# Designing a nanobody against YahA

The target is YahA from Enterobacteriaceae: MENHAKFVATEILNQLGGNRFIAMTGAKNFACFDENGESGLCFRLPSNFAMKGINLVKIKLTFSDTYLVTFSRVRGATVKEISKFDNIYCDQLECLFNEQTGLATRL

The starting nanobody, numbered sequentially rather than by an antibody scheme: EVQVVESGGGLVQPGGSLRLSCAASGFTFSSGGNLVAWYRQAPGNQHERVAIIYGDNYERYPDSVKGRFTISRDNAKNTGYLQMNSLKSEDTAVYYCARRGFAGPSLSGERYWGQGTQVTVSS

Predicted complex (target, then binder):
Amino acid sequence: MENHAKFVATEILNQLGGNRFIAMTGAKNFACFDENGESGLCFRLPSNFAMKGINLVKIKLTFSDTYLVTFSRVRGATVKEISKFDNIYCDQLECLFNEQTGLATRL
Amino acid sequence: EVQVVESGGGLVQPGGSLRLSCAASGFTFSSGGNLVAWYRQAPGNQHERVAIIYGDNYERYPDSVKGRFTISRDNAKNTGYLQMNSLKSEDTAVYYCARRGFAGPSLSGERYWGQGTQVTVSS
Repeated sequence: MENHAKFVATEILNQLGGNRFIAMTGAKNFACFDENGESGLCFRLPSNFAMKGINLVKIKLTFSDTYLVTFSRVRGATVKEISKFDNIYCDQLECLFNEQTGLATRL
Repeated sequence: EVQVVESGGGLVQPGGSLRLSCAASGFTFSSGGNLVAWYRQAPGNQHERVAIIYGDNYERYPDSVKGRFTISRDNAKNTGYLQMNSLKSEDTAVYYCARRGFAGPSLSGERYWGQGTQVTVSS
């Protein structure tokens, strides 16, 4: 369970670009999670970096072998979902992230 | 060139067992984010995933086959396997093996299916 969630989260980060993604976006506080057998990666973005105040991103590998991607804004104890996309494939992750956050993922 | 060849299908009575094989060439099942998945398709139906084994050996099955099917792989032989027990008439289908990355590409997919192997469960 825990080892599998870490394995999945690591692969999602690799698909985003790994260290390049981190350097380009300032992404931090990476964690794996598991929700009812669906594992994923979540992480934060620095204040005022992304459009619409987005500072929390969650990418879940669903039972359909596609991603459910959620972009949220966290302020104190309040979490507001800004957007959510289902049926996302791995080759769509960078484009979706750029479209939703305005942040470049590569030079 | 990347290829998979499915084999081991046949005609079997309800309650019987079969072991399917998936021989891979041009890639290895032990590589990074690669995983093995088995799908089946009966006439008139869409493909249904019946087993997946991830690079960390985690296995996943839909409820329709859980407890009856077991996926495995032998990295030394670069071969995946699907052990099917307690077969039912509803398991009758062509079975395909596929290599995948997580959430495989949406268009020209990295799925490399062979021609499949027919499994027929009939009295």

All structures and outcomes here are computed predictions, not measurements.

1. What do Y58V in CDR2 and P105V and S106F in CDR3 do? Result: The variant ranks about the same, so the starting nanobody remains the working design. V58 keeps the tyrosine's contact with target H4, position 105 moves its packing from target D91 to Y89, and position 106 still has no steady partner.

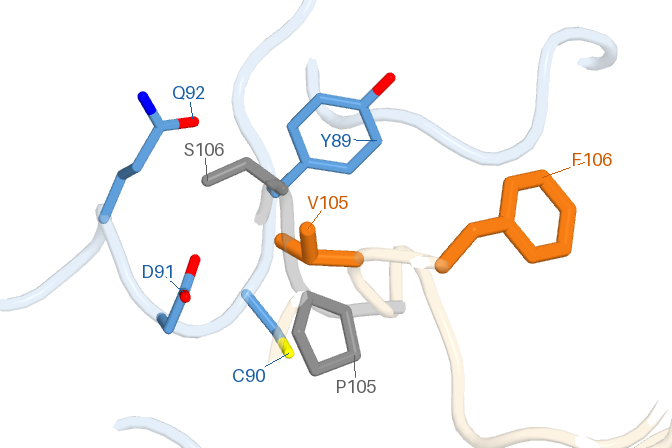
P105V and S106F near target Y89, D91 and Q92, with old side chains gray, new ones orange and target residues blue. Dashes in these pictures mark polar contacts in a single prediction; the discussion ignores those that don't recur across predictions.

2. How do Y58N and P105L fare? Result: Predicted affinity decreases. The old residues lie against target H4 and D91, respectively, but the variant cannot be placed reliably, so contacts do not explain the loss.

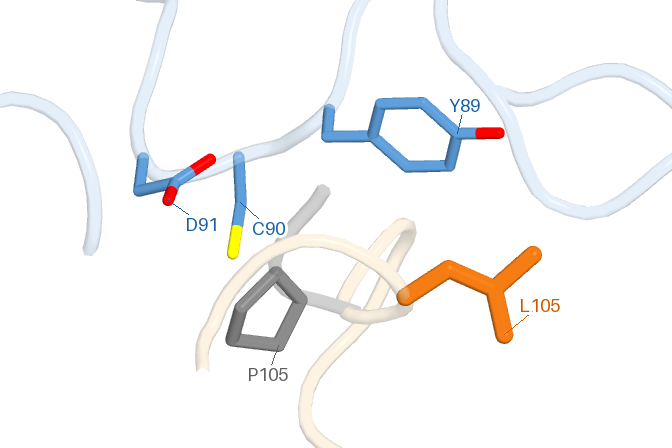
P105L beside target Y89, C90 and D91.

3. What follows from Y54R, G104Y and S106D? Result: The variant ranks far lower, and its binding geometry is uncertain. Binder Y54 normally rests on target H4 and L61, while G104 grazes target D65, Y89 and C90. Lost aromatic packing or a crowded loop could be responsible.

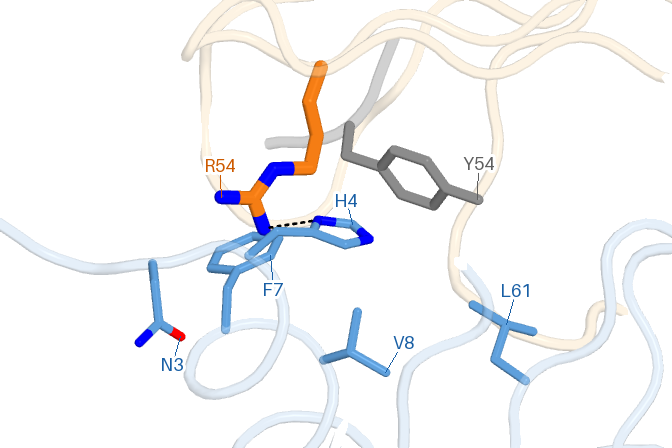
Y54R near target H4, F7 and L61.

4. What is the effect of Y58T and R60L? Result: The pair is predicted to weaken binding greatly, with no dependable pose. In the working design, Y58 touches target H4, while R60 touches target F63 and hydrogen-bonds to the G37 backbone. A leucine side chain cannot supply that bond, which may contribute.

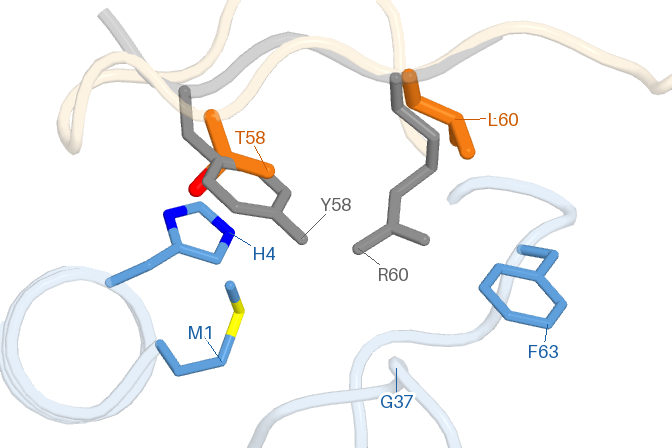
R60L and Y58T overlaid on the earlier pose, near target H4, G37 and F63.

5. How do G33T, D56H and R60Q compare with the working design? Result: They rank far lower, leaving the interface unresolved. Binder G33 originally brushes target E11, and D56 hydrogen-bonds to target H4 while touching F7. A bulkier histidine may spoil that fit, though R60's contacts are also at stake.

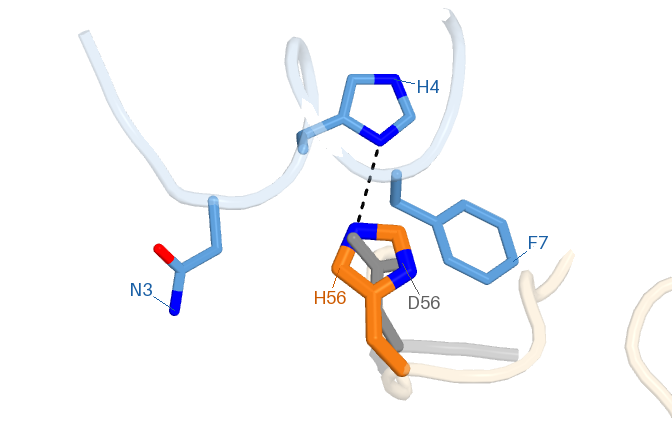
D56H beside target N3, H4 and F7.

6. What about Y54F, A103V and S108G? Result: The set is predicted to be neutral and is not kept. F54 retains target H4 and L61 and adds F7, suggesting that the ring matters more than the hydroxyl. V103 loses alanine's backbone bonds to target D65 and C90, perhaps offset by binder S106 reaching target D91 and Q92.

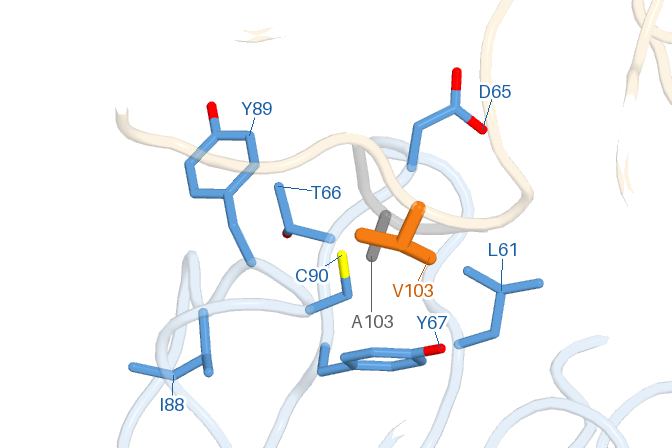
A103V among target D65, Y67, Y89 and C90.

7. What happens with G55V and D56H? Result: Predicted affinity decreases sharply, and no convincing arrangement emerges. Both original residues sit near target F7, where larger side chains may not fit. D56H recurs in a large loss but is not isolated.

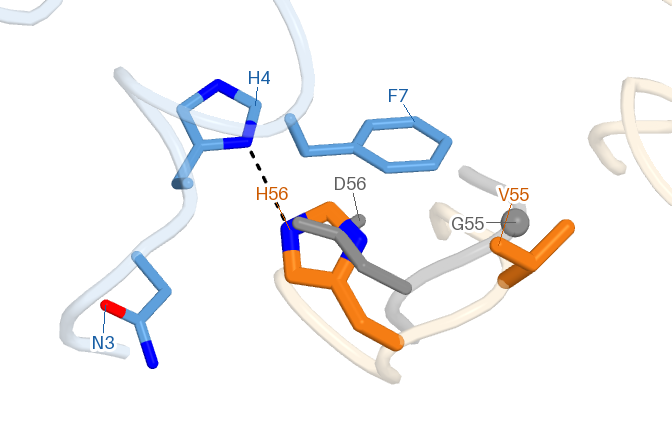
D56H and G55V near target H4 and F7.

8. What does P105R do alone? Result: It is predicted to strengthen binding and enters the working design. Proline only rests against target D91; arginine forms a salt bridge with it and also contacts Y89 and Q92. Longer reach and complementary charge plausibly explain the gain.

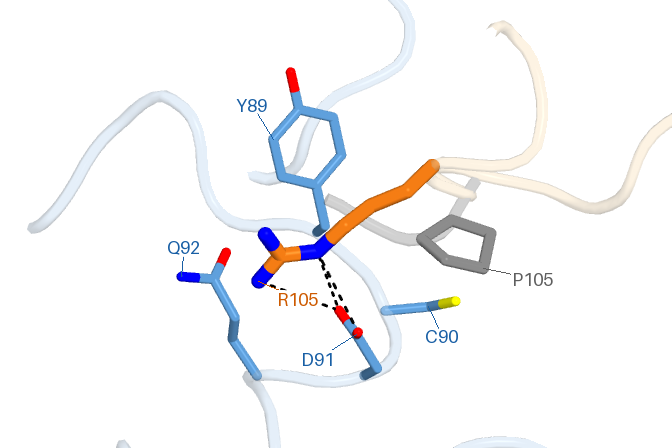
P105R beside target Y89, D91 and Q92.

9. How do G32R in CDR1 and L107R in CDR3 fare? Result: The ranking hardly moves, and neither is kept. Position 32 exchanges a glancing contact with target F7 for one with E11, and R107 finds no steady partner. Added charge without pairing seems to offer little.

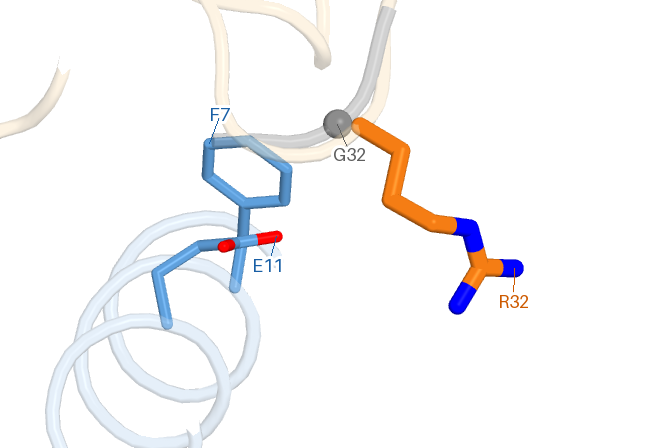
G32R near target F7 and E11.

10. What comes of Y54K and A103W? Result: They are predicted to destabilize the complex severely, and the binder's placement is unclear. Lysine removes the ring lying on target H4. Tryptophan may be too large where A103 nestles against target T66, Y67, Y89 and C90.

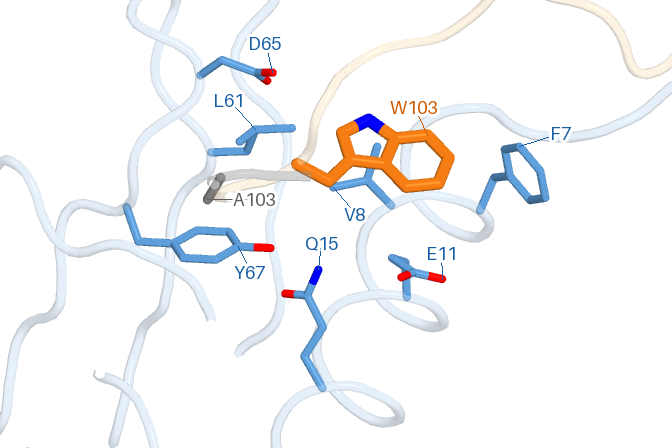
A103W near target F7, E11, L61 and Y67.

11. What do A103I, G104A and L107R do together? Result: The variant ranks higher and becomes the working design. The pose shifts: I103 takes over from binder F102 on target F7, V8 and E11 and also touches L61, while F102 moves to target C90. A104 meets target Y67, and R107 now engages target Y89, D91 and Q92, with a salt bridge to D91. Isoleucine plausibly suits its largely hydrophobic patch, but the edits share the credit.

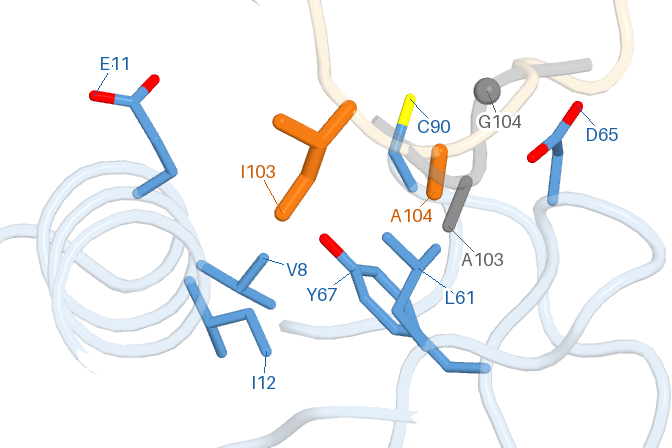
A103I and G104A near target V8, L61 and Y67, with the old binder overlaid on the new pose.

12. What is the effect of Y54W, Y58S and R107F? Result: The combination is predicted to be deleterious. W54 adds contact with target F7 and S58 hydrogen-bonds to target H4, but F107 gives up the salt bridge and packing with target D91. That loss, or a poorer fit in CDR2, may outweigh the additions.

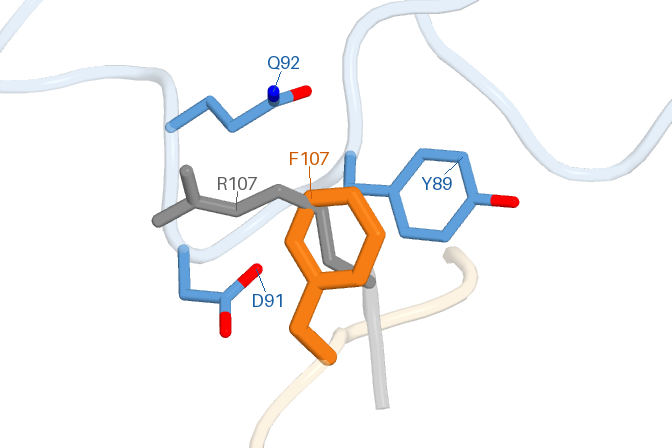
R107F beside target Y89, D91 and Q92.

13. How about R105F and S106N? Result: Predicted affinity is essentially unchanged, and the working design stands. F105 preserves arginine's backbone bonds to target D65 and C90 and its packing on D65 and Y89, so positive charge here seems dispensable in the shifted pose. Binder N106 and S108 gain contacts with target D91 as R107 loses its salt bridge.

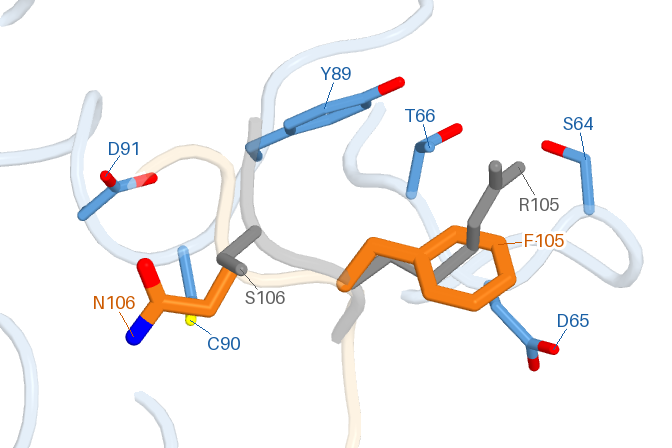
R105F and S106N near target D65, Y89, C90 and D91.

14. What follows from R100K and R105D? Result: The pair is predicted to weaken binding. K100 keeps the salt bridge to target D65, but D105 loses the backbone bonds to target D65 and C90, which pass to binder A104. Binder R49 and R107 also lose contacts. Repulsion between the new aspartate and target D65 is a plausible cause.

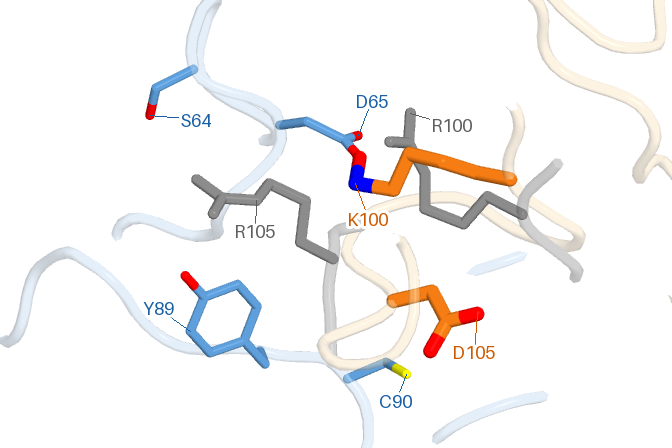
R105D and R100K near target D65, Y89 and C90.

15. Where do Y54N, Y58T and I103T rank? Result: Far lower, with no trustworthy pose. Small polar residues replace both rings on target H4 and the isoleucine on target F7, V8 and L61, probably sacrificing nonpolar packing.

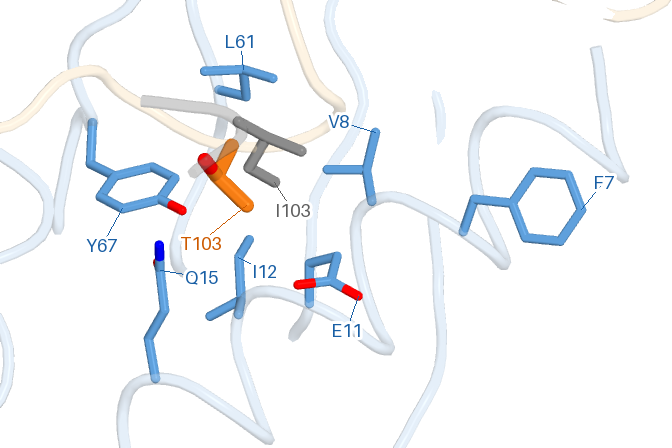
I103T among target F7, V8, E11 and L61.

16. What happens with Y54T, I103L and R107S? Result: Predicted affinity decreases steeply, and the new contacts cannot be assigned. Leucine stays hydrophobic, but the binder loses a ring against target H4 and a long side chain against target Y89, D91 and Q92. I103L cannot be judged separately.

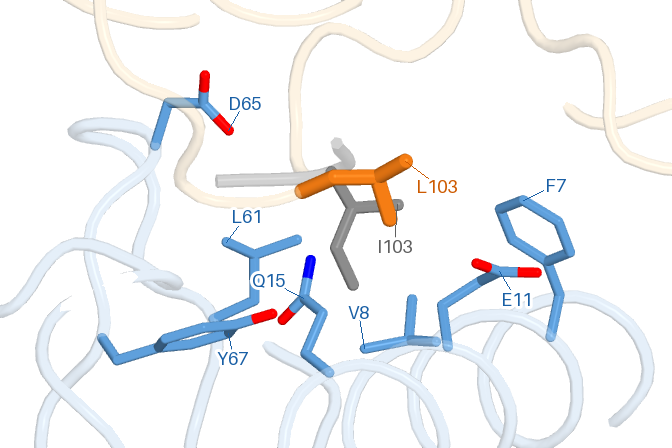
I103L among target F7, V8, E11 and L61.

17. What do G32R and L35V do? Result: They are predicted to stabilize the complex and join the working design. Where glycine only skims target F7, R32 lies against it and forms a salt bridge with target E11. V35 makes no steady target contact; binder Y54 gains a hydrogen bond to target D65, and R107 loses its salt bridge. Since G32R is part of neutral variant 9, its value may depend on the shifted pose or on V35.

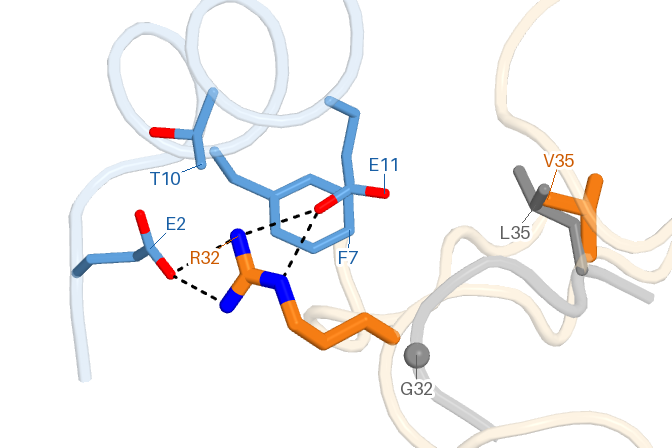
G32R and L35V, with target F7, T10 and E11.

18. How do G33I and R60Q fare? Result: They are predicted to be neutral and are left out. I33 adds packing on target F7 and E11, while binder Y54 loses its bond to target D65. Q60 still bonds to the target G37 backbone and touches F63, suggesting that hydrogen bonding matters more here than charge.

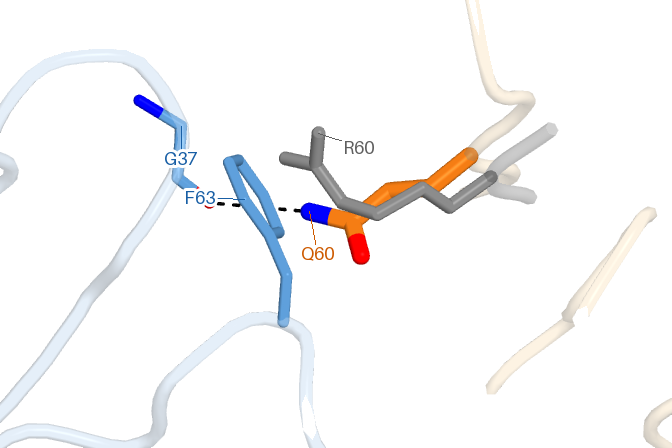
R60Q beside target G37 and F63.

19. What comes of Y58W, R60S and R100K? Result: The variant ranks far lower. W58 keeps target H4 and adds M1, but S60 appears too short to reach target G37 and F63. K100 retains only the salt bridge to target D65, and Y54 loses its bond there, so several losses may combine.

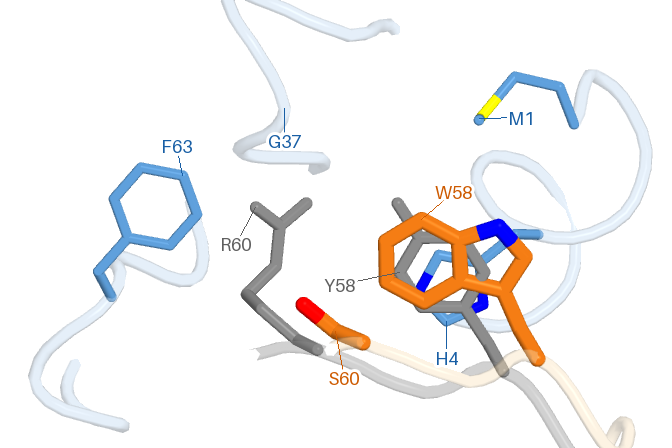
Y58W and R60S near target M1, H4, G37 and F63.

The best design is variant 17, which carries G32R, L35V, A103I, G104A, P105R and L107R. It ranks far higher than the start, and its interface is predicted with confidence.

Its sequence: EVQVVESGGGLVQPGGSLRLSCAASGFTFSSRGNVVAWYRQAPGNQHERVAIIYGDNYERYPDSVKGRFTISRDNAKNTGYLQMNSLKSEDTAVYYCARRGFIARSRSGERYWGQGTQVTVSS

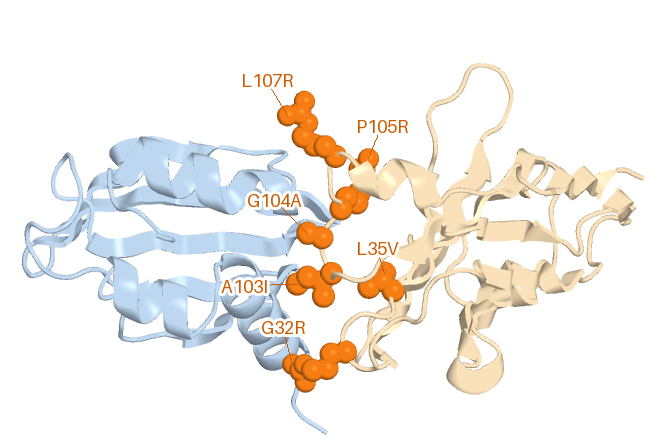
The final complex, with the target pale blue, the binder pale orange and side chains that differ from the start as orange spheres.

In the binder's CDR3, the predictions favor isoleucine at 103 against target F7, V8 and L61, together with alanine at 104 against target Y67. Position 105 accepts arginine or phenylalanine lying on target Y89 while its backbone bonds to D65 and C90. Arginine at 107 covers target Y89 and Q92, though its salt bridge appears optional.

Elsewhere, they favor binder R32 opposite target E11, and R49 and R100 opposite target D65. Around target H4, they favor tyrosine or phenylalanine at binder position 54, aspartate at 56, and tyrosine or valine at 58. Position 60 appears to need a long hydrogen-bond donor that reaches the target G37 backbone.

The changes to avoid, all inferred from combined edits, are nonaromatic residues at 54, added bulk at 55 and 56, small polar residues at 58 or 103, short or nonpolar ones at 60, large rings at 103 or 104, and negative charge at 105.